The surface this binder covers on bacterial hydroxyacylglutathione hydrolase is mostly loops, with a few helical residues among them. It offers the rings of phenylalanine, tyrosine, histidine and proline to lean against, along with acidic side chains and backbone groups available for hydrogen bonding.

Target sequence: MLRANQFRYADDNLGYVIHGEEEAMVVDGGAVAAIVSHLEGMKLALRYVASTHNHPDHTSGNADLMNRHGAVLLNPGALPDGFRVELDGHEIVVFRTPGHTEDSVCFYAEPFLFTGDTLFNGTIGNCFSGDERGFYRSVKKLMALPGSTIVYAGHDYVRNALAFAKTMAPDPEAFAACLRRYDPAHVFTHLDDELKVNPYLRFNDPKVVGILKEKGLPAATEWQRWQSLMTLE

Starting binder sequence: SKEIYLKFNAKKVLDLLKIILKRVEETPVPDKLHQLKKDIIGVVEHNIQRVEAFMKEYGGEEIIEFKEKEVIALLRHIAKFYRRVAQ

Here is the predicted structure of the unmutated complex.
């Protein structure tokens, strides 16, 4: 079974080591020194250096990590949907999730989902690709995964994300649990929590539909509601 | 669907991107705008790197192309950023 370790860098950036007994893959490896120390301490061979998308704060460590011998760079723009990476006899599945950028991908090492800037804990990314319909489809693709999926995002935006989520009539118990469980030393949610709390995933919730109508925003179709939500912050 | 591209002189768009980067970086923001500020900086830095690589290969007086959707998206986010800062 693969394991994952989270590394904070540059204030709110989150990077990851995915590993088995002998081999490792880095995702968004900006925490170079901490990642290298971890790989050495665990005696792991770095096989892959990967990024969720092309923004420099998610690629900044790649050159330094590639100076580690034997590693293959997994360029997000070159990875087809459903591509499978083998690591210590286990598979990591690539999902193409265009929206934040055209080249955005998620890595799925069950039960861990590495979402970069597509899906955060409590919010979603800004759509810099300009492809809002593509981003909508990408988000819905992730929502179809098992509710037990662990969401490992590219940034810790939790405090501000939950401040906005509170204004969107979330399930009170699910919201309170997300607040209680927040730990800046290990930032994650389950997808089921995201479905209950993240306003950008709650576009079919009658409470959210009502809020959009009160604000005079289009709410008749699912697509309209998602577009309307994208305008609120 | 048919993709629309906008054309720019590489040196001129690089100069513009660097001005935008500096202006956004130096704008103080409340915590609620941190995500938007950081994301705009990331997009602008990526495009600076892209234009610099293009100029190294082809020269600064050459024409570089950008997808219209991406240009419009960046401009809309920058406008939103400054509107929100002013509130």
């Amino acid at each position: 079974m693969l394991r994952a370790n989270q590394f904070r860098y540059a204030d709110d950036n989150l990077g990851y080591v995915i590993h088995g007994e002998e081999e490792a893959m880095v995702v968004d490896g900006g925490a170079v020194a901490a990642i290298v120390s971890h790989l050495e301490g665990m005696k792991l061979a770095l096989r892959y250096v990967a990024s969720t998308h092309n923004h420099p704060d998610h690629t900044s460590g790649n050159a330094d990590l590639m100076n580690r011998h034997g590693a293959v760079l997994l360029n997000p723009g070159a990875l087809p949907d459903g591509f499978r990476v083998e690591l210590d006899g286990h598979e990591i599945v690539v999902f193409r999730t265009p929206g934040h950028t055209e080249d955005s991908v998620c890595f799925y090492a069950e039960p861990f989902l590495f979402t970069g800037d597509t899906l955060f804990n409590g919010t979603i990314g800004n759509c810099f690709s300009g492809d809002e319909r593509g981003f909508y489809r990408s988000v819905k693709k992730l929502m179809a995964l098992p509710g037990s999926t662990i969401v490992y995002a590219g940034h810790d935006y939790v405090r501000n994300a939950l401040a906005f989520a509170k204004t969107m009539a979330p399930d009170p118990e699910a919201f309170a649990a997300c607040l209680r469980r927040y730990d800046p030393a290990h930032v994650f949610t389950h997808l089921d929590d995201e479905l209950k709390v993240n306003p950008y995933l709650r576009f079919n919730d009658p409470k959210v539909v009502g809020i959009l109508k009160e604000k005079g925003l289009p709410a008749a179709t699912e697509w309209q509601r998602w577009q309307s939500l994208m305008t609120l912050e | 669907s048919k993709e629309i591209y906008l054309k720019f002189n590489a040196k001129k768009v690089l100069d513009l991107l660097k001005i935008i980067l500096k202006r956004v970086e130096e704008t103080p923001v409340p915590d609620k705008l941190h995500q938007l500020k950081k994301d705009i900086i990331g997009v602008v830095e990526h495009n600076i790197q892209r234009v610099e690589a293009f100029m190294k290969e082809y020269g600064g007086e050459e024409i570089i192309e950008f997808k219209e959707k991406e240009v419009i998206a960046l401009l809309r986010h920058i406008a939103k950023f400054y509107r929100r800062v002013a509130q």

Every structure and binding outcome here is a computational prediction, and none comes from an experiment.

The 87-residue minibinder meets the target mainly through two helices. Helix 2 reaches from the target's D12, Y157 and N160 across to its H55 and P56, while helix 3 lies against the target's F128 loop and its last residue, E233. Each variant is built on and compared with the reference, meaning the best design so far.

## Variant 1: D39N, K67H, H77S

Combining D39N, K67H and H77S sends computed binding sharply down. In the reference, binder D39 hydrogen-bonds to target N126, binder K67 forms a salt bridge with target E102, and binder H77 rests against target N126 and F128. The variant cannot be placed reliably on the target, so its new contacts are unknown.

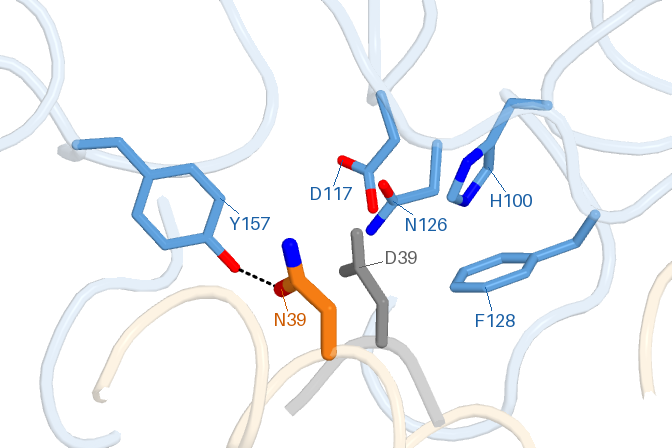
D39N beside target D117, N126 and F128, with the old side chain in gray, the new one in orange and target residues in blue. The close-ups each come from a single predicted structure, whose polar contacts are dashed; the text counts only contacts that most of the models share.

## Variant 2: H46E

With H46E, predicted affinity decreases greatly. The histidine lies against target N54 and P56 and hydrogen-bonds to the N54 backbone, whereas glutamate keeps only the P56 contact. Binder H34 also loses touch with target Y157. A flexible, charged side chain seems a poor replacement for a ring here.

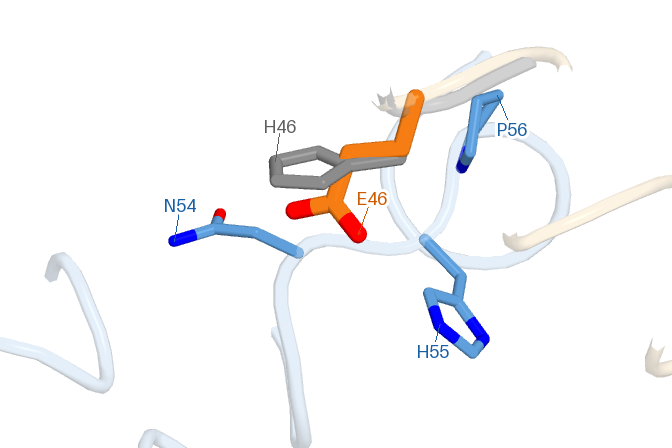
H46E with target N54, H55 and P56.

## Variant 3: Q35L

The Q35L variant is expected to be a much weaker binder. Leucine still touches target Y157, but its hydrocarbon side chain cannot reproduce glutamine's hydrogen bond to the target's I124 backbone. Binder H34 and K38 lose contacts too. Position 35 appears to need a polar tip as well as bulk.

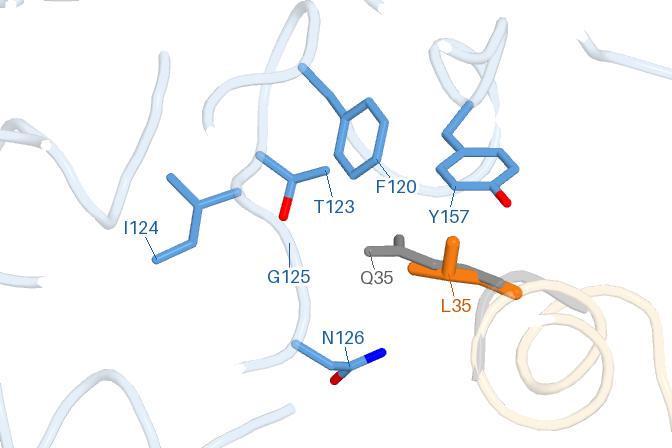
Q35L among target F120, T123, I124 and Y157.

## Variant 4: D39T, R84K

Pairing D39T with R84K greatly reduces predicted binding. Threonine stays against target F128 but drops the hydrogen bond to N126, while lysine preserves arginine's bond to the target's E233 backbone. Binder D31 and H34 lose their contacts, although Q35 gains a hydrogen bond to target N160. These shifts in helix 2 hint at D39T, but neither substitution is isolated.

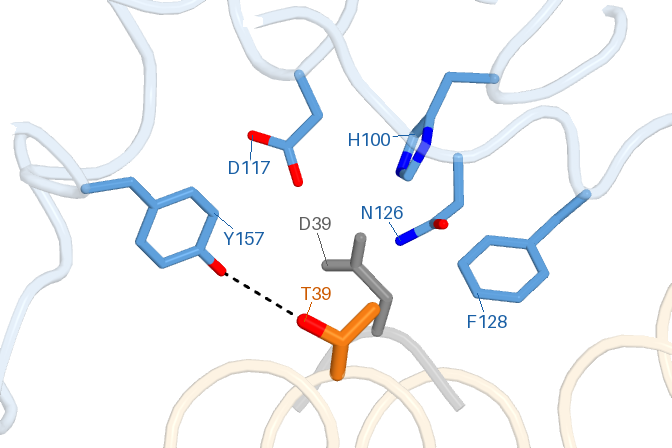
D39T with target D117, N126 and F128.

## Variant 5: K32M, V43I, Q49V

After K32M, V43I and Q49V, computed binding goes down steeply. Position 32 only grazes target N160 either way, and isoleucine at 43 meets target H55 and F128 as valine does. Position 49 loses its hold on target P56. Such modest contact changes do not explain so large a drop.

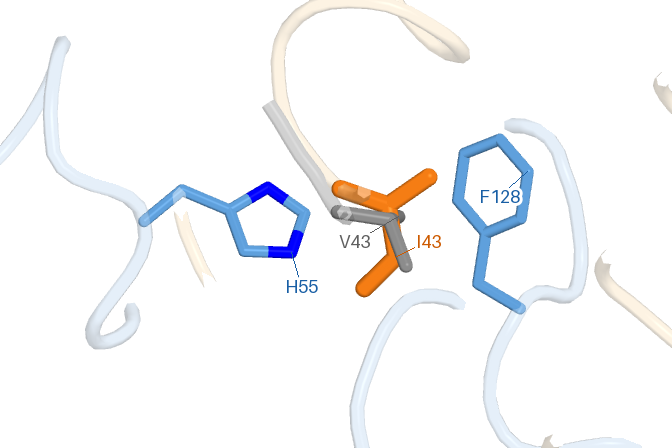
V43I with target H55 and F128.

## Variant 6: L36V, D39N

L36V plus D39N gives a large decrease in predicted affinity. In the reference, binder L36 brushes target N126, the same residue that binder D39 hydrogen-bonds to. No trustworthy bound arrangement emerges for the variant, leaving the cause open.

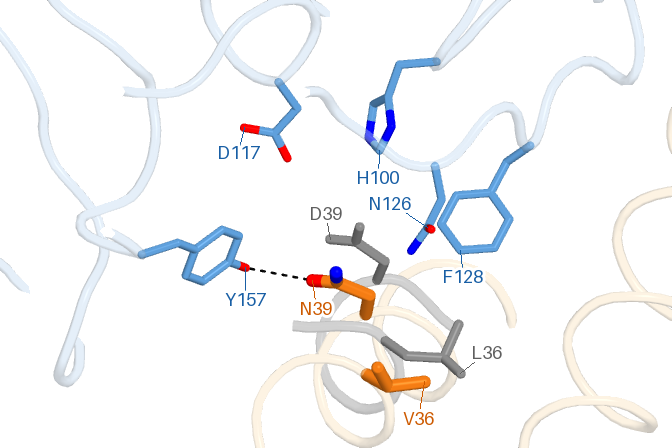
D39N and L36V near target D117, N126 and F128.

## Variant 7: D31G

D31G leaves predicted binding essentially unchanged, and the reference stays. This position hydrogen-bonds to target N160 through its backbone, which glycine can do too. That probably explains why the side chain is dispensable.

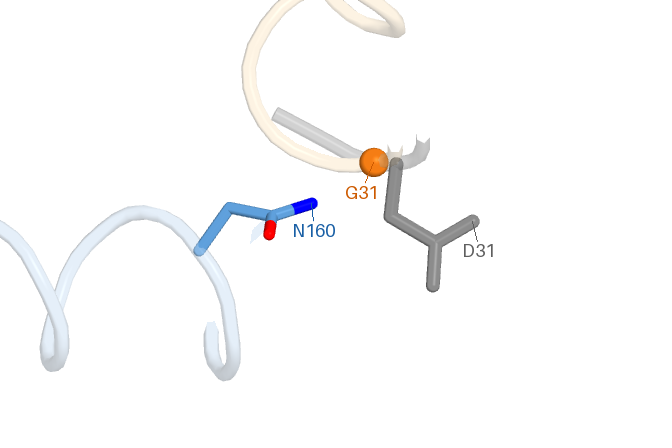
D31G beside target N160.

## Variant 8: I40Y, G42Q, H77M

With I40Y, G42Q and H77M, the design is expected to bind far more weakly. Binder I40 and H77 both lean on target F128 in the reference, and G42 skims target H55 and P56. Larger residues at 40 and 42 might crowd the interface, but there is no dependable model of the complex to confirm it.

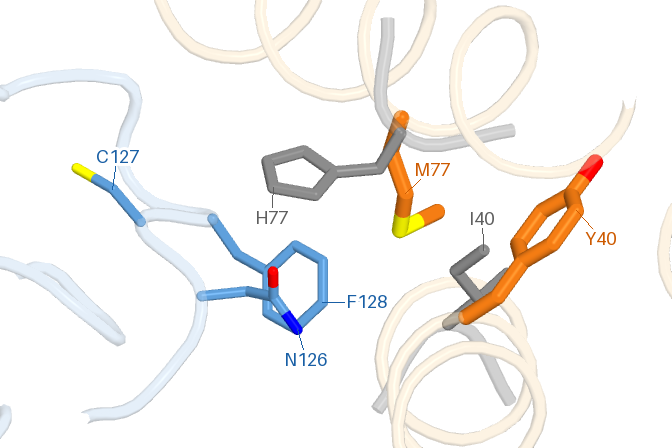
H77M and I40Y with target N126, C127 and F128.

## Variant 9: Q49N

Q49N keeps computed binding about level and is not carried forward. The shorter asparagine hardly reaches target P56, where glutamine rests, and binder H34 slips off target Y157. Neither contact seems essential.

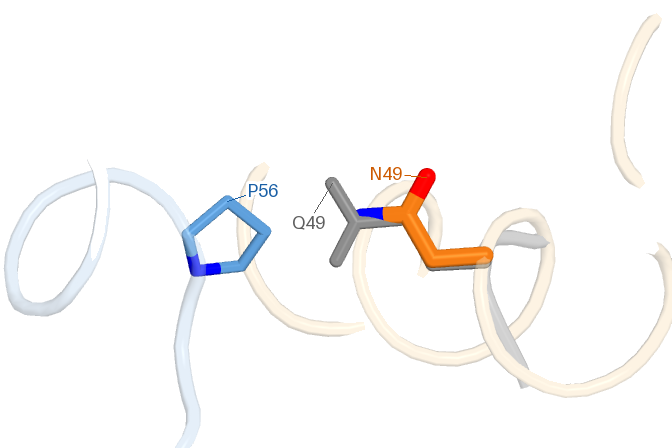
Q49N next to target P56.

## Variant 10: D31S, H77N

With D31S and H77N, predicted affinity holds roughly steady. Serine adds a side-chain hydrogen bond to target N160. Asparagine keeps histidine's contact with target F128 and trades the N126 contact for a hydrogen bond to the C127 backbone. Binder L74 and R84 gain packing while H34, K38 and Q49 lose some, so the effects may cancel. The starting design remains the reference.

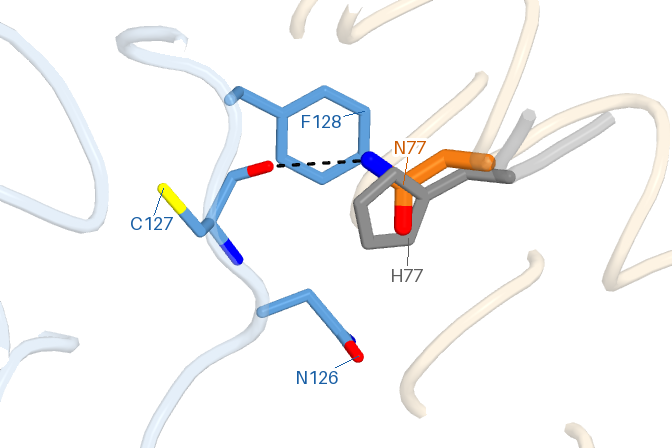
H77N with target N126, C127 and F128.

## Variant 11: G42A

G42A improves predicted binding, and this variant becomes the reference. Glycine only skims target H55 and P56, but alanine's methyl group settles against the H55 ring. It plausibly fills a small gap. Alanine also favors helix formation more than glycine does, which may steady helix 2.

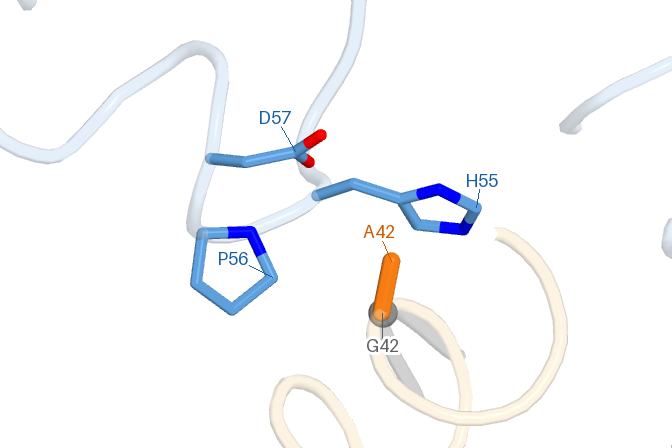
G42A with target H55, P56 and D57.

## Variant 12: D31Y, Q35V, H46S

Adding D31Y, Q35V and H46S brings computed binding down. Tyrosine lies against target R159 and N160, valine against Y157 and N160, and serine against P56. Gone are the hydrogen bonds from these positions to target N160 and the I124 and N54 backbones. As with Q35L and H46E, packing apparently fails to make up for lost polar contacts.

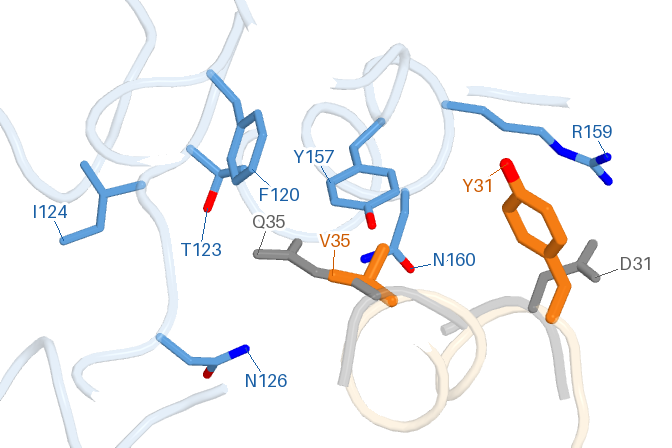
Q35V and D31Y with target I124, Y157, R159 and N160.

## Variant 13: H34R, K38W, R84K

Together, H34R, K38W and R84K decrease predicted affinity sharply. In the reference, binder K38 forms a salt bridge with target D12, touches H155, and hydrogen-bonds to N13 and the A10 backbone. Tryptophan finds no lasting contact. Arginine at 34 replaces histidine's contacts with salt bridges to target D11 and D12, and position 84 keeps its hydrogen bond. Losing K38 is the likeliest cause, though it is not tested alone.

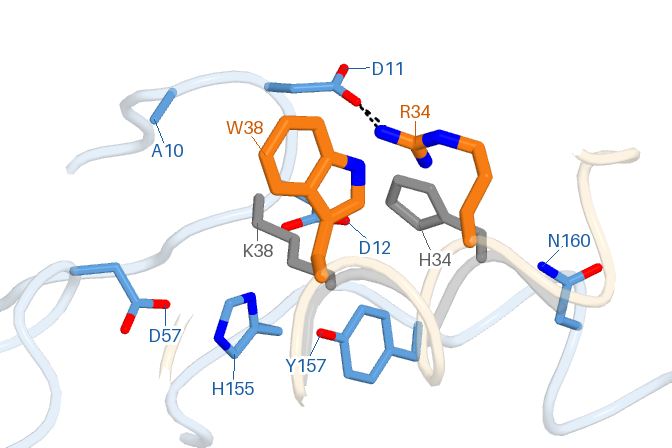
K38W and H34R near target A10, D11, D12 and H155.

## Variant 14: Q35K, H46Y, H77N

With Q35K, H46Y and H77N, computed binding goes up, and all three join G42A in the reference. Lysine retains glutamine's contacts with target Y157 and the I124 backbone. It also lies against target F120, hydrogen-bonds to T123 and forms a salt bridge with E233. A long carbon chain ending in a positive charge seems well matched to these rings and oxygen atoms.

Tyrosine keeps a ring against target N54 and P56 and hydrogen-bonds to N54. Asparagine again bonds to the target's C127 backbone, while binder K80 loses its bond to target E233. H77N was earlier part of a neutral pair, which hints that the other substitutions matter more, but their shares cannot be separated.

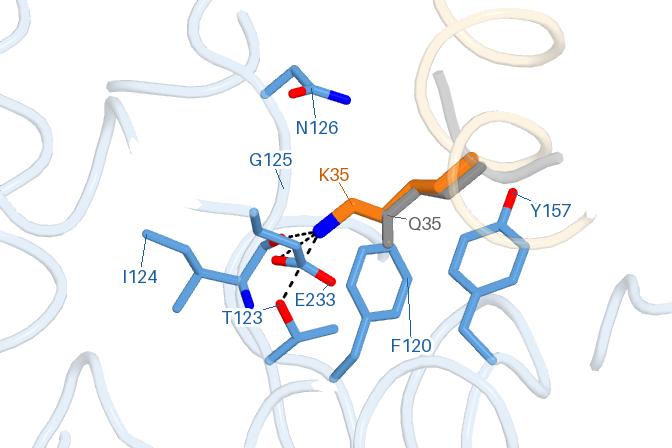
Q35K among target F120, T123, I124, Y157 and E233.

## Variant 15: D39N, I40V, A73M

The combination of D39N, I40V and A73M is expected to make a far weaker binder. All three original residues touch target F128, so changing them together may spoil the fit around that ring. The variant's placement is too uncertain to read new contacts from.

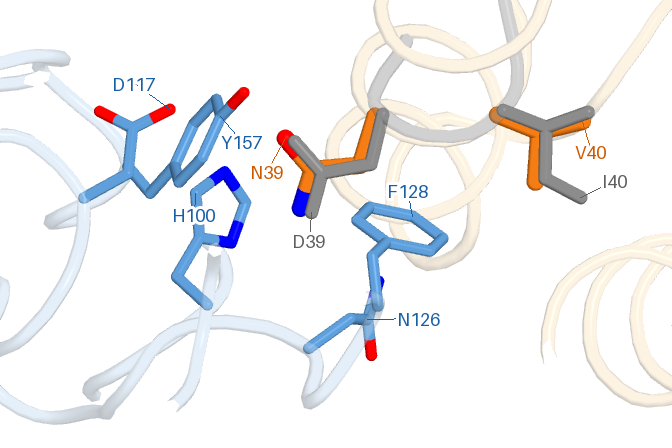
D39N and I40V near target D117, N126 and F128.

## Variant 16: K32S, D39G

K32S and D39G increase predicted affinity, and both enter the reference. Position 32 still only grazes target N160. Glycine gives up aspartate's hydrogen bond to target N126 and most of its F128 contact, but also removes a negative charge close to target D117. The binder's backbone bonding to target N160 moves from D31 to H34 and K35, and binder K38 gains contact with target Y157 while losing its bond to N13.

Relief of charge repulsion may help, yet the variants with neutral asparagine or threonine at 39 fare badly. Small size may therefore matter too, although every change at 39 comes with other substitutions.

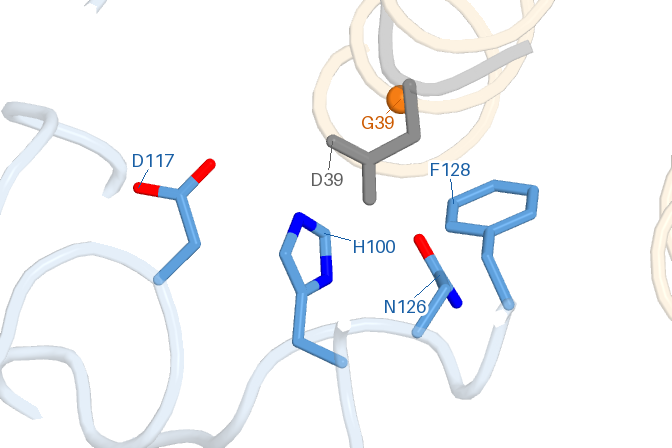
D39G with target H100, D117, N126 and F128.

## Variant 17: D31Q

Predicted binding is about the same with D31Q, which is not kept. In the current reference, binder D31 rests against target R159 and forms a salt bridge with it. Glutamine preserves the packing without the charge pairing, suggesting that this salt bridge adds little.

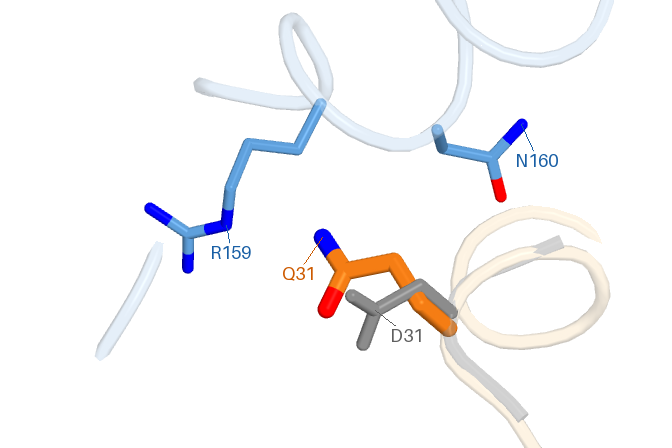
D31Q beside target R159 and N160.

## The final design

The best design is variant 16, carrying K32S, Q35K, D39G, G42A, H46Y and H77N. Its predicted binding is greatly improved over the start, and its interface is modelled with confidence.

Final binder sequence: SKEIYLKFNAKKVLDLLKIILKRVEETPVPDSLHKLKKGIIAVVEYNIQRVEAFMKEYGGEEIIEFKEKEVIALLRNIAKFYRRVAQ

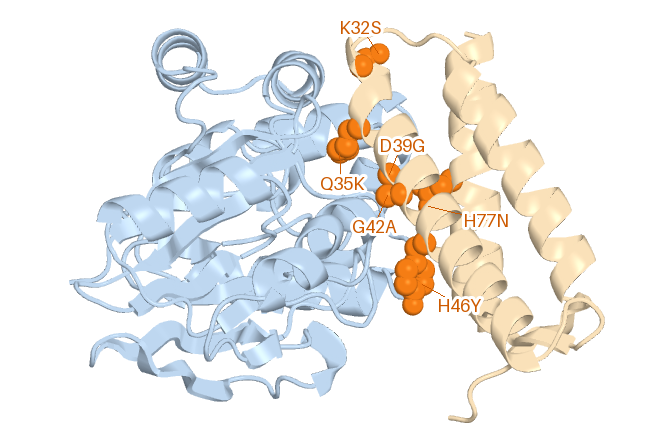
The final complex, with the target in pale blue, the binder in pale orange and side chains that differ from the start as orange spheres.

## What this target wants

Along the binder's helix 2, the predictions favor lysines at 35 and 38, reaching the target's acidic E233 and D12 while lying against its Y157. They favor small residues in the middle, with glycine at 39 and alanine at 42 against target H55. Only that alanine shows a benefit in isolation. At binder position 46, they favor a ring that can also hydrogen-bond, such as histidine or tyrosine, over target N54 and P56.

The favored design also surrounds target F128 with binder I40, V43, A73 and N77, pairs binder K67 with target E102, and holds the backbone at the target's C-terminus with binder K80 and R84. The individual weight of these contacts is untested. Binder position 31 tolerates several side chains, and 49 accepts a shorter amide.

The predictions disfavor a purely hydrophobic residue at 35 and glutamate at 46. Less certainly, because the evidence comes from combined substitutions, they also argue against tryptophan at 38, asparagine or threonine at 39, and changing several of the binder's contacts with target F128 at once.